User: The target is 2-amino-4-hydroxy-6-hydroxymethyldihydropteridine diphosphokinase from Chloroflexota: MIYLSLGSNLNDRFGNLQRAVDELQKHIKITALSPVFATQPWGDTDQPPFLNICVAAKSELAPHDLLDRIKTIEIEMGRQPSRHWGPRLIDIDILFYDKLVLRDEELTIPHPHLAERAFVLAPLAVIIPDFRHPQTGLSVQEMLEQVDLSSVERMVEMPFPTGHLEAV

The starting binder is a nanobody: EVQLVESGGGLVQPGGSLRLSCAASGFTFSRSSLSWVRQAPGKGLEWIGRISSSGITNYNPSLQSLVTISRDNSKNTLYLQMNSLRAEDTATYYCARFRQQHDDLDYWGQGTTVTVSS

Folding the sequences together gives this model.
Amino acid sequence: MIYLSLGSNLNDRFGNLQRAVDELQKHIKITALSPVFATQPWGDTDQPPFLNICVAAKSELAPHDLLDRIKTIEIEMGRQPSRHWGPRLIDIDILFYDKLVLRDEELTIPHPHLAERAFVLAPLAVIIPDFRHPQTGLSVQEMLEQVDLSSVERMVEMPFPTGHLEAV
Amino acid sequence: EVQLVESGGGLVQPGGSLRLSCAASGFTFSRSSLSWVRQAPGKGLEWIGRISSSGITNYNPSLQSLVTISRDNSKNTLYLQMNSLRAEDTATYYCARFRQQHDDLDYWGQGTTVTVSS
């Protein structure tokens, strides 16, 4: 099981999330989608608010092949990598890959900042509240209880375009 | 410490070709994803493309027909091949290292300047 975070704060943010889900489904089997959350961007207060979701999926792609697929999707959707945190058409991050602990030059799994990010933990806790971080042993719910949720304003349900996903 | 050093810039005539190099040290190059970015005088940064550790490339669609990114892991070197150069390709060209948690590009070289002049 893999767990991804998706975010968008540029143009049609909800539409960008829907397109990203549709592109991911061509390559991975999505088993759950979180509700949509609206959040204030981290690191830069001049940006539009993000819409964020988390996705649970099954994949036969190895971690680096999954990363390559994700970056191809982001680029084909029109995102250009940048030096600074700025508005992003789409941002897809690997949070967990089963219980794998991996750190190399391209990729760190579990995501190194997930435990500090309300915009990750809030949607993630809807779909896997009891999943334990393989390094810390904390559940997603326990990590959520340790972050400030004041920047996470509301849930917006996202219609699922296929019969493969269920609302959690 | 991470170091990225670009070279191969210079003056080239319109229609010409140029290959830029980026020598890398201070990290495991063969396990890294890298990008080329450019900045024309008085303009913002323009991303050119990336190459993953496995050799998968992605390009800025507006530049895709003009450039090729390659790597030589035995020399810890990233390459940018540019063909059919035009005056608007005049820029400082940078290589940069990709990491997912660092907003894609975390370390940059000093740049090499390419001037396309008739």

How does it sit on the target?

Model: With each chain numbered sequentially, not by an antibody scheme, CDR1 meets the target's acidic loop residues Glu105 and Glu106. CDR2 lies along the target helix bearing Asp68, Lys71, Thr72 and Ile75. CDR3 reaches target Leu107 on a strand and Arg79 and Arg88 in a loop. Every structure and effect on binding here comes from computation, not experiment.

User: What does p.Thr28Pro do in CDR1?

Model: Computed binding is about level, so the starting design remains the template, the running best on which each candidate is built and judged. Threonine hydrogen-bonds to target Glu105 through its backbone and side chain. Proline cannot donate such bonds, which suggests they matter little, although its pose is uncertain.

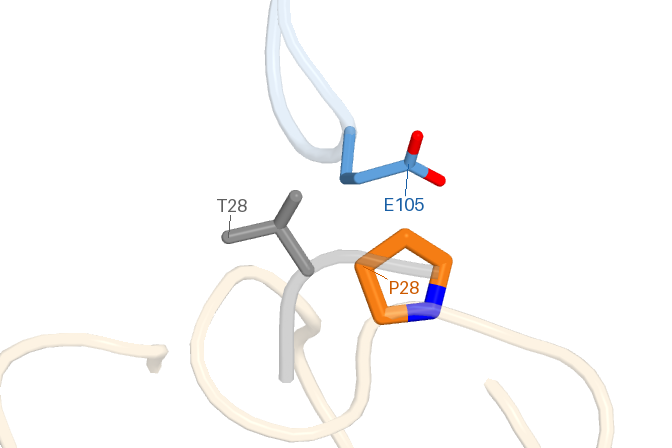
The p.Thr28Pro site by target Glu105, with the old side chain gray, the new one orange and the target's residues blue. Here and below, any dashes link polar atoms that lie close in one sampled model; the text follows the consensus of the predictions, so the two can differ.

User: And p.Asn58Trp, in CDR2?

Model: This candidate is a poorer predicted binder. Asparagine hydrogen-bonds to target Thr72 and rests against Ile75. Tryptophan may be too bulky to reproduce that fit, but it cannot be placed reliably.

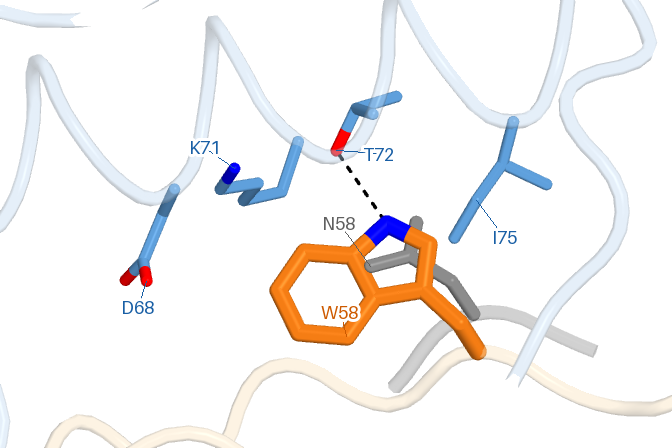
Mutation p.Asn58Trp with target Asp68, Lys71, Thr72 and Ile75.

User: How does p.Arg31Ser fare in CDR1?

Model: Computed binding hardly moves. Serine touches target Glu105 as arginine does, so a positive charge seems optional here. Elsewhere, binder Asp103 loses its salt bridge to target Arg88.

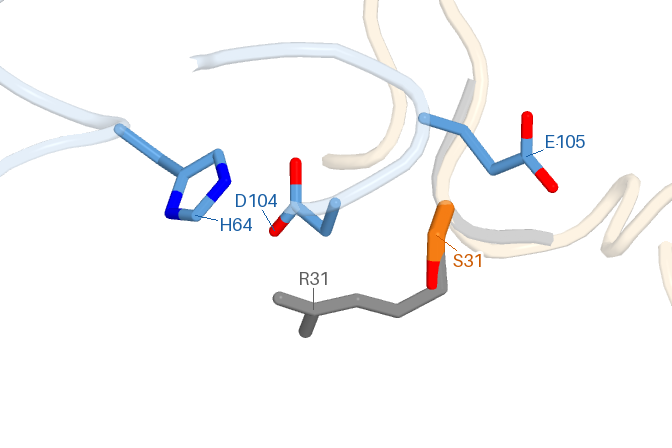
Mutation p.Arg31Ser near target His64, Asp104 and Glu105.

User: What about p.Leu105Val in CDR3?

Model: Computed binding goes down. The binder's leucine only grazes target Ser82 and Arg83, and the shorter valine yields no dependable pose, so the contacts leave the drop unexplained.

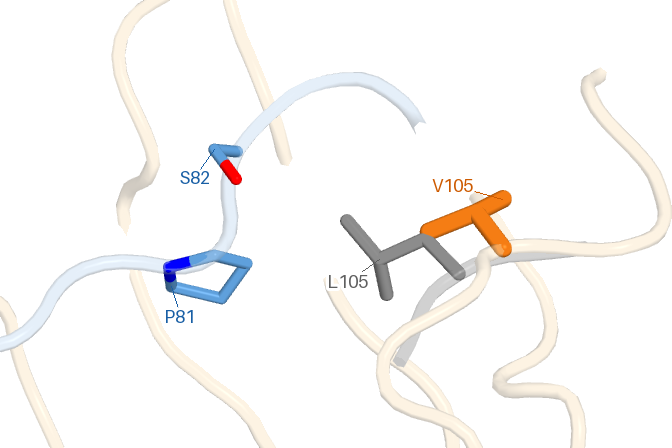
Mutation p.Leu105Val beside target Pro81 and Ser82.

User: And p.Gln100Pro, also in CDR3?

Model: It is a better predicted binder and becomes the template. Glutamine leans on target Leu107. With proline the pose shifts: the ring nestles against target Leu67, Lys71 and Glu106, and its backbone hydrogen-bonds to Lys71. Proline's rigidity may hold the loop in a shape suited to this surface.

Binder Ser33 and Arg50 gain hydrogen bonds to target Glu106 and Thr72, respectively, and binder Gln101 now meets target Leu107. In exchange, binder Thr28 loses its packing and backbone bond with target Glu105, and binder Ser33 its packing against target Glu106.

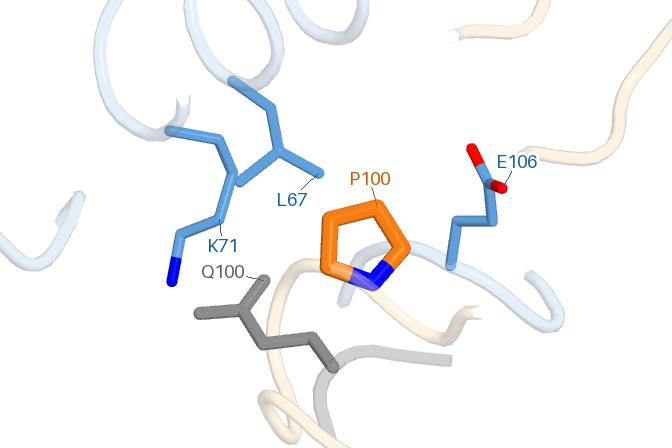
Mutation p.Gln100Pro with target Leu67, Lys71 and Glu106, the old binder overlaid on the new pose.

User: What does p.Pro100Glu do there?

Model: Computed binding goes down. Glutamate keeps the backbone bond and the packing against target Leu67 and Lys71, but brings negative charge near target Asp68 and Glu106, probably causing repulsion. Binder Arg50 also loses its bond to target Thr72, though binder Ser53 and Ile56 gain contacts.

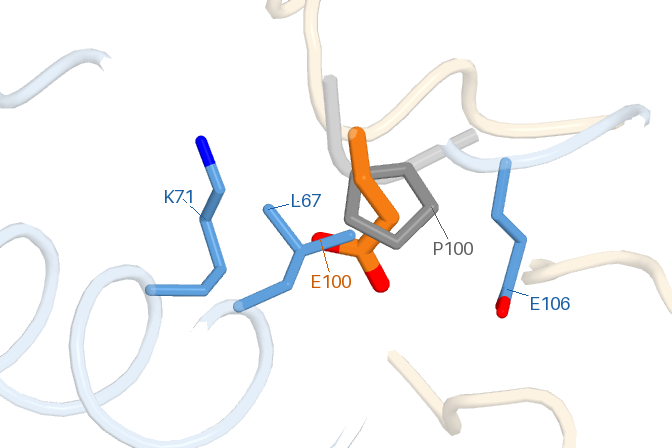
Mutation p.Pro100Glu among target Leu67, Lys71 and Glu106.

User: And next door, p.Gln101Asn?

Model: The result is a far poorer predicted binder. Glutamine lies against target Leu107 and Thr108 and hydrogen-bonds to the Thr108 backbone. Asparagine has the same amide on a shorter arm and may not reach, though no trustworthy pose confirms this.

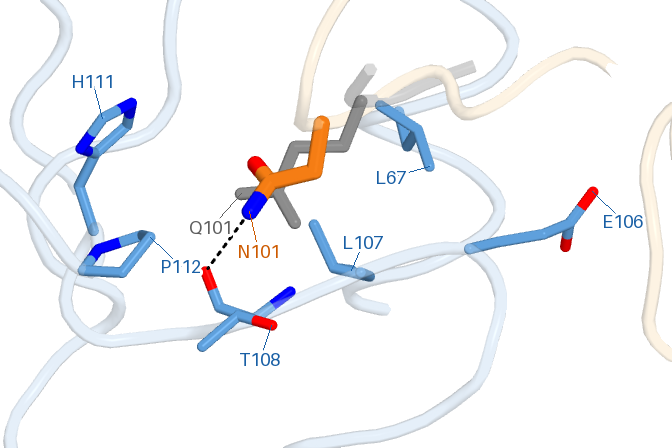
Mutation p.Gln101Asn with target residues including Leu107 and Thr108.

User: What happens with p.Arg50Asn in CDR2?

Model: Computed binding goes up, and the mutation joins Pro100 in the template. Arginine forms a salt bridge with target Asp68, bonds to Thr72 and touches Lys71, whereas asparagine makes no lasting contact. Binder Phe98 and Asp103 also lose contacts with target Lys71. However, binder Ser53 gains hydrogen bonds to target Glu106, and binder Ile56 settles against target Asp68. The smaller side chain may let its neighbours seat better.

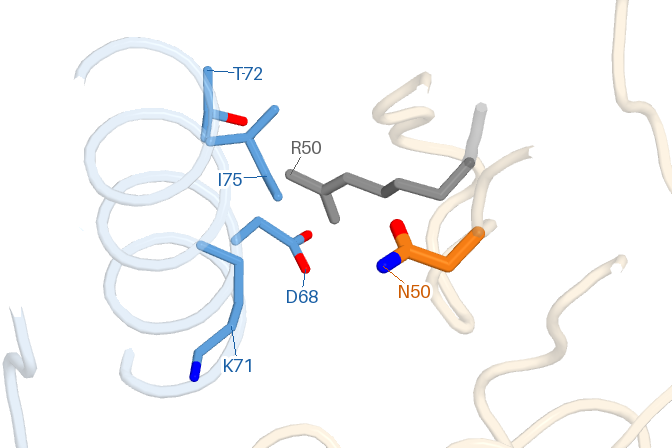
Mutation p.Arg50Asn facing target Asp68, Lys71, Thr72 and Ile75.

User: Back in CDR1, what about p.Arg31Gln?

Model: Predicted binding is essentially unchanged, and the template keeps arginine. Glutamine still touches target Glu105, as binder Thr28 now does too. Like serine, it suggests this position tolerates neutral polar residues.

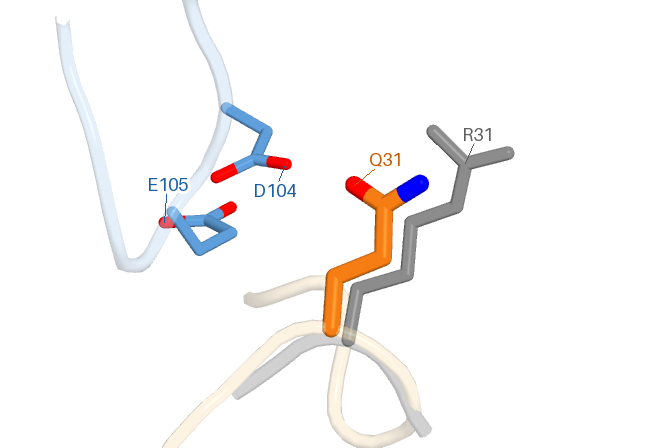
Mutation p.Arg31Gln beside target Asp104 and Glu105.

User: And p.Phe98Leu in CDR3?

Model: Computed binding goes down sharply. Phenylalanine has no persistent target contact in this template, and the candidate's pose is unresolved, so contacts offer no explanation. The aromatic ring might support the loop's shape.

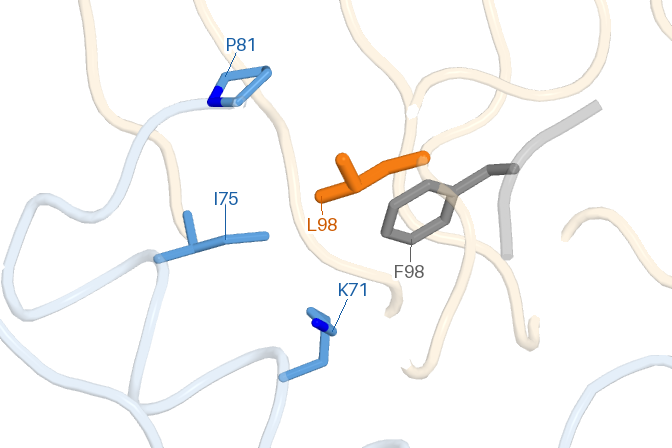
Mutation p.Phe98Leu with target Lys71, Ile75 and Pro81.

User: How does p.Gln101His fare?

Model: It makes a much poorer predicted binder. Histidine still touches target Leu107, and its backbone bonds to that of target Glu106, but the packing and hydrogen bond with target Thr108 disappear. Together with the asparagine result, this suggests glutamine's reach and amide both matter.

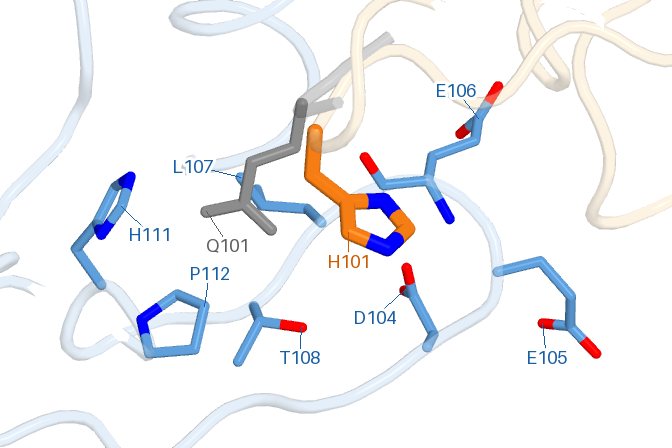
Mutation p.Gln101His with target residues including Glu106, Leu107 and Thr108.

User: What does p.Ser52Asp do in CDR2?

Model: Computed binding falls steeply. Serine hydrogen-bonds to target Asp68. Aspartate would replace that donor with a like charge, a plausible cause, although the new arrangement is uncertain.

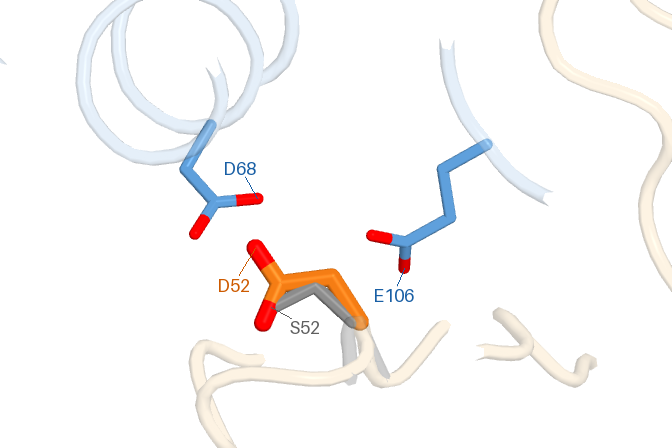
Mutation p.Ser52Asp overlaid on the earlier pose, with target Asp68 and Glu106.

User: And p.Ser33Met in CDR1?

Model: This is a far poorer predicted binder. Serine holds target Glu106 through backbone and side-chain hydrogen bonds. Methionine lacks the hydroxyl and may crowd the site, but its placement is unreliable.

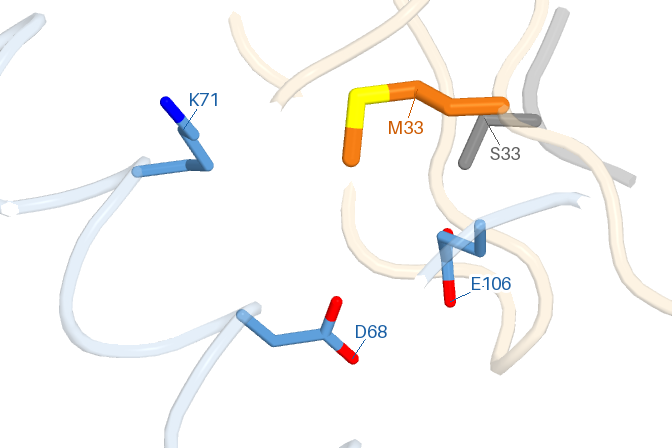
Mutation p.Ser33Met near target Asp68, Lys71 and Glu106.

User: What about its neighbour, p.Ser32Arg?

Model: Computed binding goes up, and the template takes on Arg32. Serine only brushes target Glu105 and Glu106, while arginine lies against both and forms a salt bridge with Glu106. A long, positive side chain appears to suit this acidic loop, even though binder Ser53 loses its bonds to target Glu106 and binder Gln101 its packing against target Thr108.

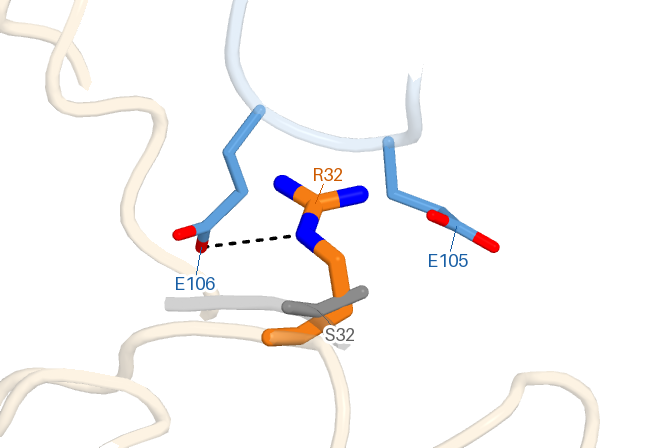
Mutation p.Ser32Arg beside target Glu105 and Glu106.

User: And p.Arg32Tyr at that position?

Model: The candidate is a poorer predicted binder. Tyrosine touches target Glu105 but gives up the packing and salt bridge with Glu106, supporting a role for charge. Binder Ser52 also loses its bond to target Asp68, while binder Gln101 regains packing against target Thr108.

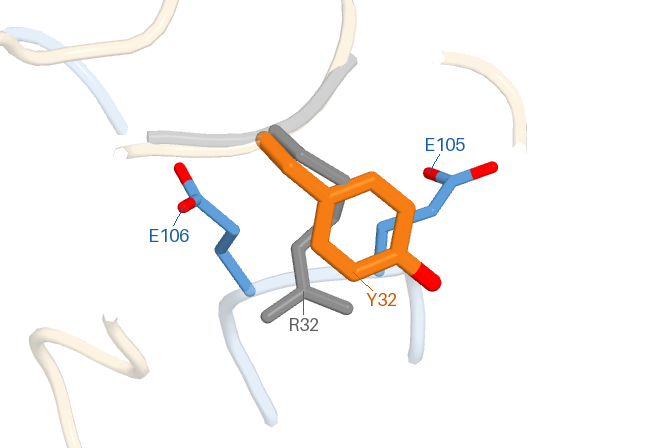
Mutation p.Arg32Tyr beside target Glu105 and Glu106.

User: What happens with p.Pro100Thr in CDR3?

Model: Computed binding goes down a long way. Proline fits against target Leu67, Lys71 and Glu106, whereas threonine gives no convincing pose. The ring's shape and constraint again seem important.

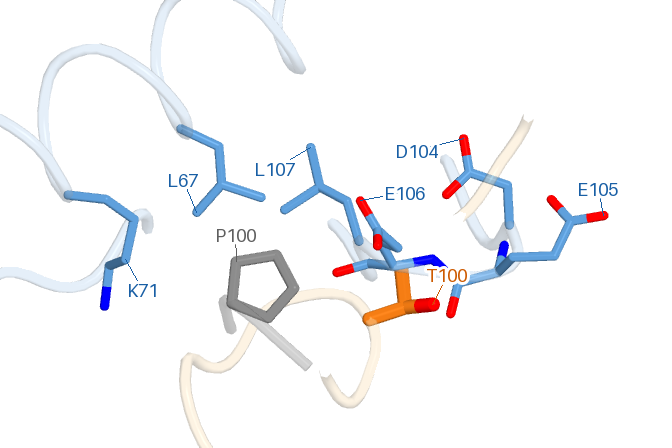
Mutation p.Pro100Thr overlaid on the earlier pose, with target residues including Leu67, Lys71 and Glu106.

User: How about p.Gly55Leu in CDR2?

Model: Computed binding holds roughly steady, so glycine stays. Neither residue consistently touches the target, which may explain the tolerance. Binder Ser54 loses its bond to target Asp68, and binder Gln101 gains packing against target Thr108.

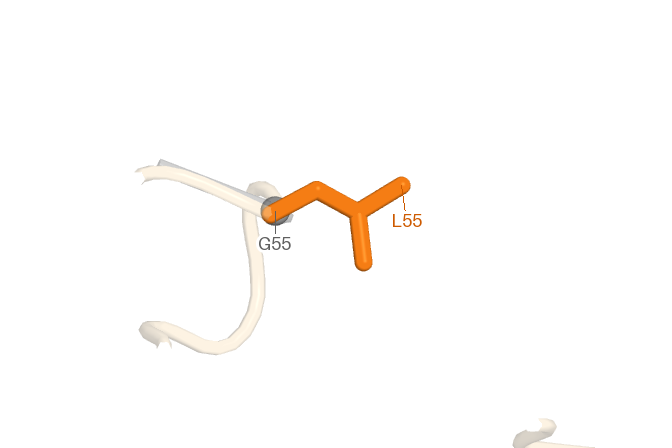
Mutation p.Gly55Leu, with no target residue near enough to draw.

User: And p.Asn58Ser in the same loop?

Model: It is a much poorer predicted binder. Serine keeps contact with target Ile75 but loses asparagine's hydrogen bond and packing with Thr72. Since tryptophan also fares poorly, a mid-sized polar side chain seems to fit best.

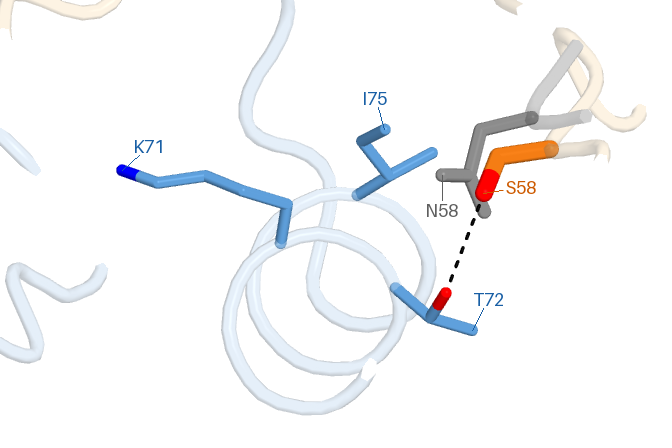
Mutation p.Asn58Ser facing target Lys71, Thr72 and Ile75.

User: Which design comes out best overall?

Model: The template carrying p.Ser32Arg + p.Arg50Asn + p.Gln100Pro is a far better predicted binder than the start, with a confidently modelled interface. Its sequence is: EVQLVESGGGLVQPGGSLRLSCAASGFTFSRRSLSWVRQAPGKGLEWIGNISSSGITNYNPSLQSLVTISRDNSKNTLYLQMNSLRAEDTATYYCARFRPQHDDLDYWGQGTTVTVSS

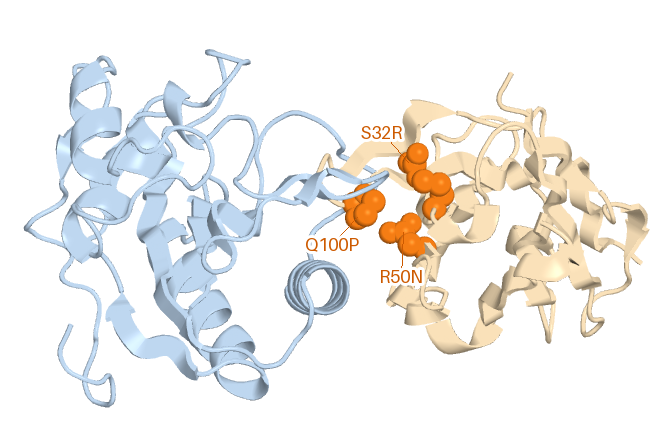
The whole final complex, target pale blue and binder pale orange, with side chains that differ from the start as orange spheres.

User: What does this target want from a binder?

Model: At the target's acidic Glu105 and Glu106, the predictions favor a long, positive side chain at binder position 32 and a small hydroxyl at 33. Along the target helix, they favor binder Ser52 bonding to target Asp68, binder Asn58 bonding to target Thr72, and a rigid binder Pro100 against target Leu67 and Lys71. Binder position 101 does best with glutamine reaching the target's Thr108 backbone. Binder Trp47 against target Ile75 and Pro81, and binder Asp103 paired with target Arg79 and Arg88, also belong to the interface, though no mutation tests them.

Within the binder, the predictions prefer asparagine to arginine at 50 and retain Phe98 and Leu105 despite their scant contact, while 28, 31 and 55 tolerate the changes tried. They argue against placing acidic side chains near target Asp68 or Glu106, adding bulk at binder position 33 or 58, and shortening the side chain at binder position 58 or 101.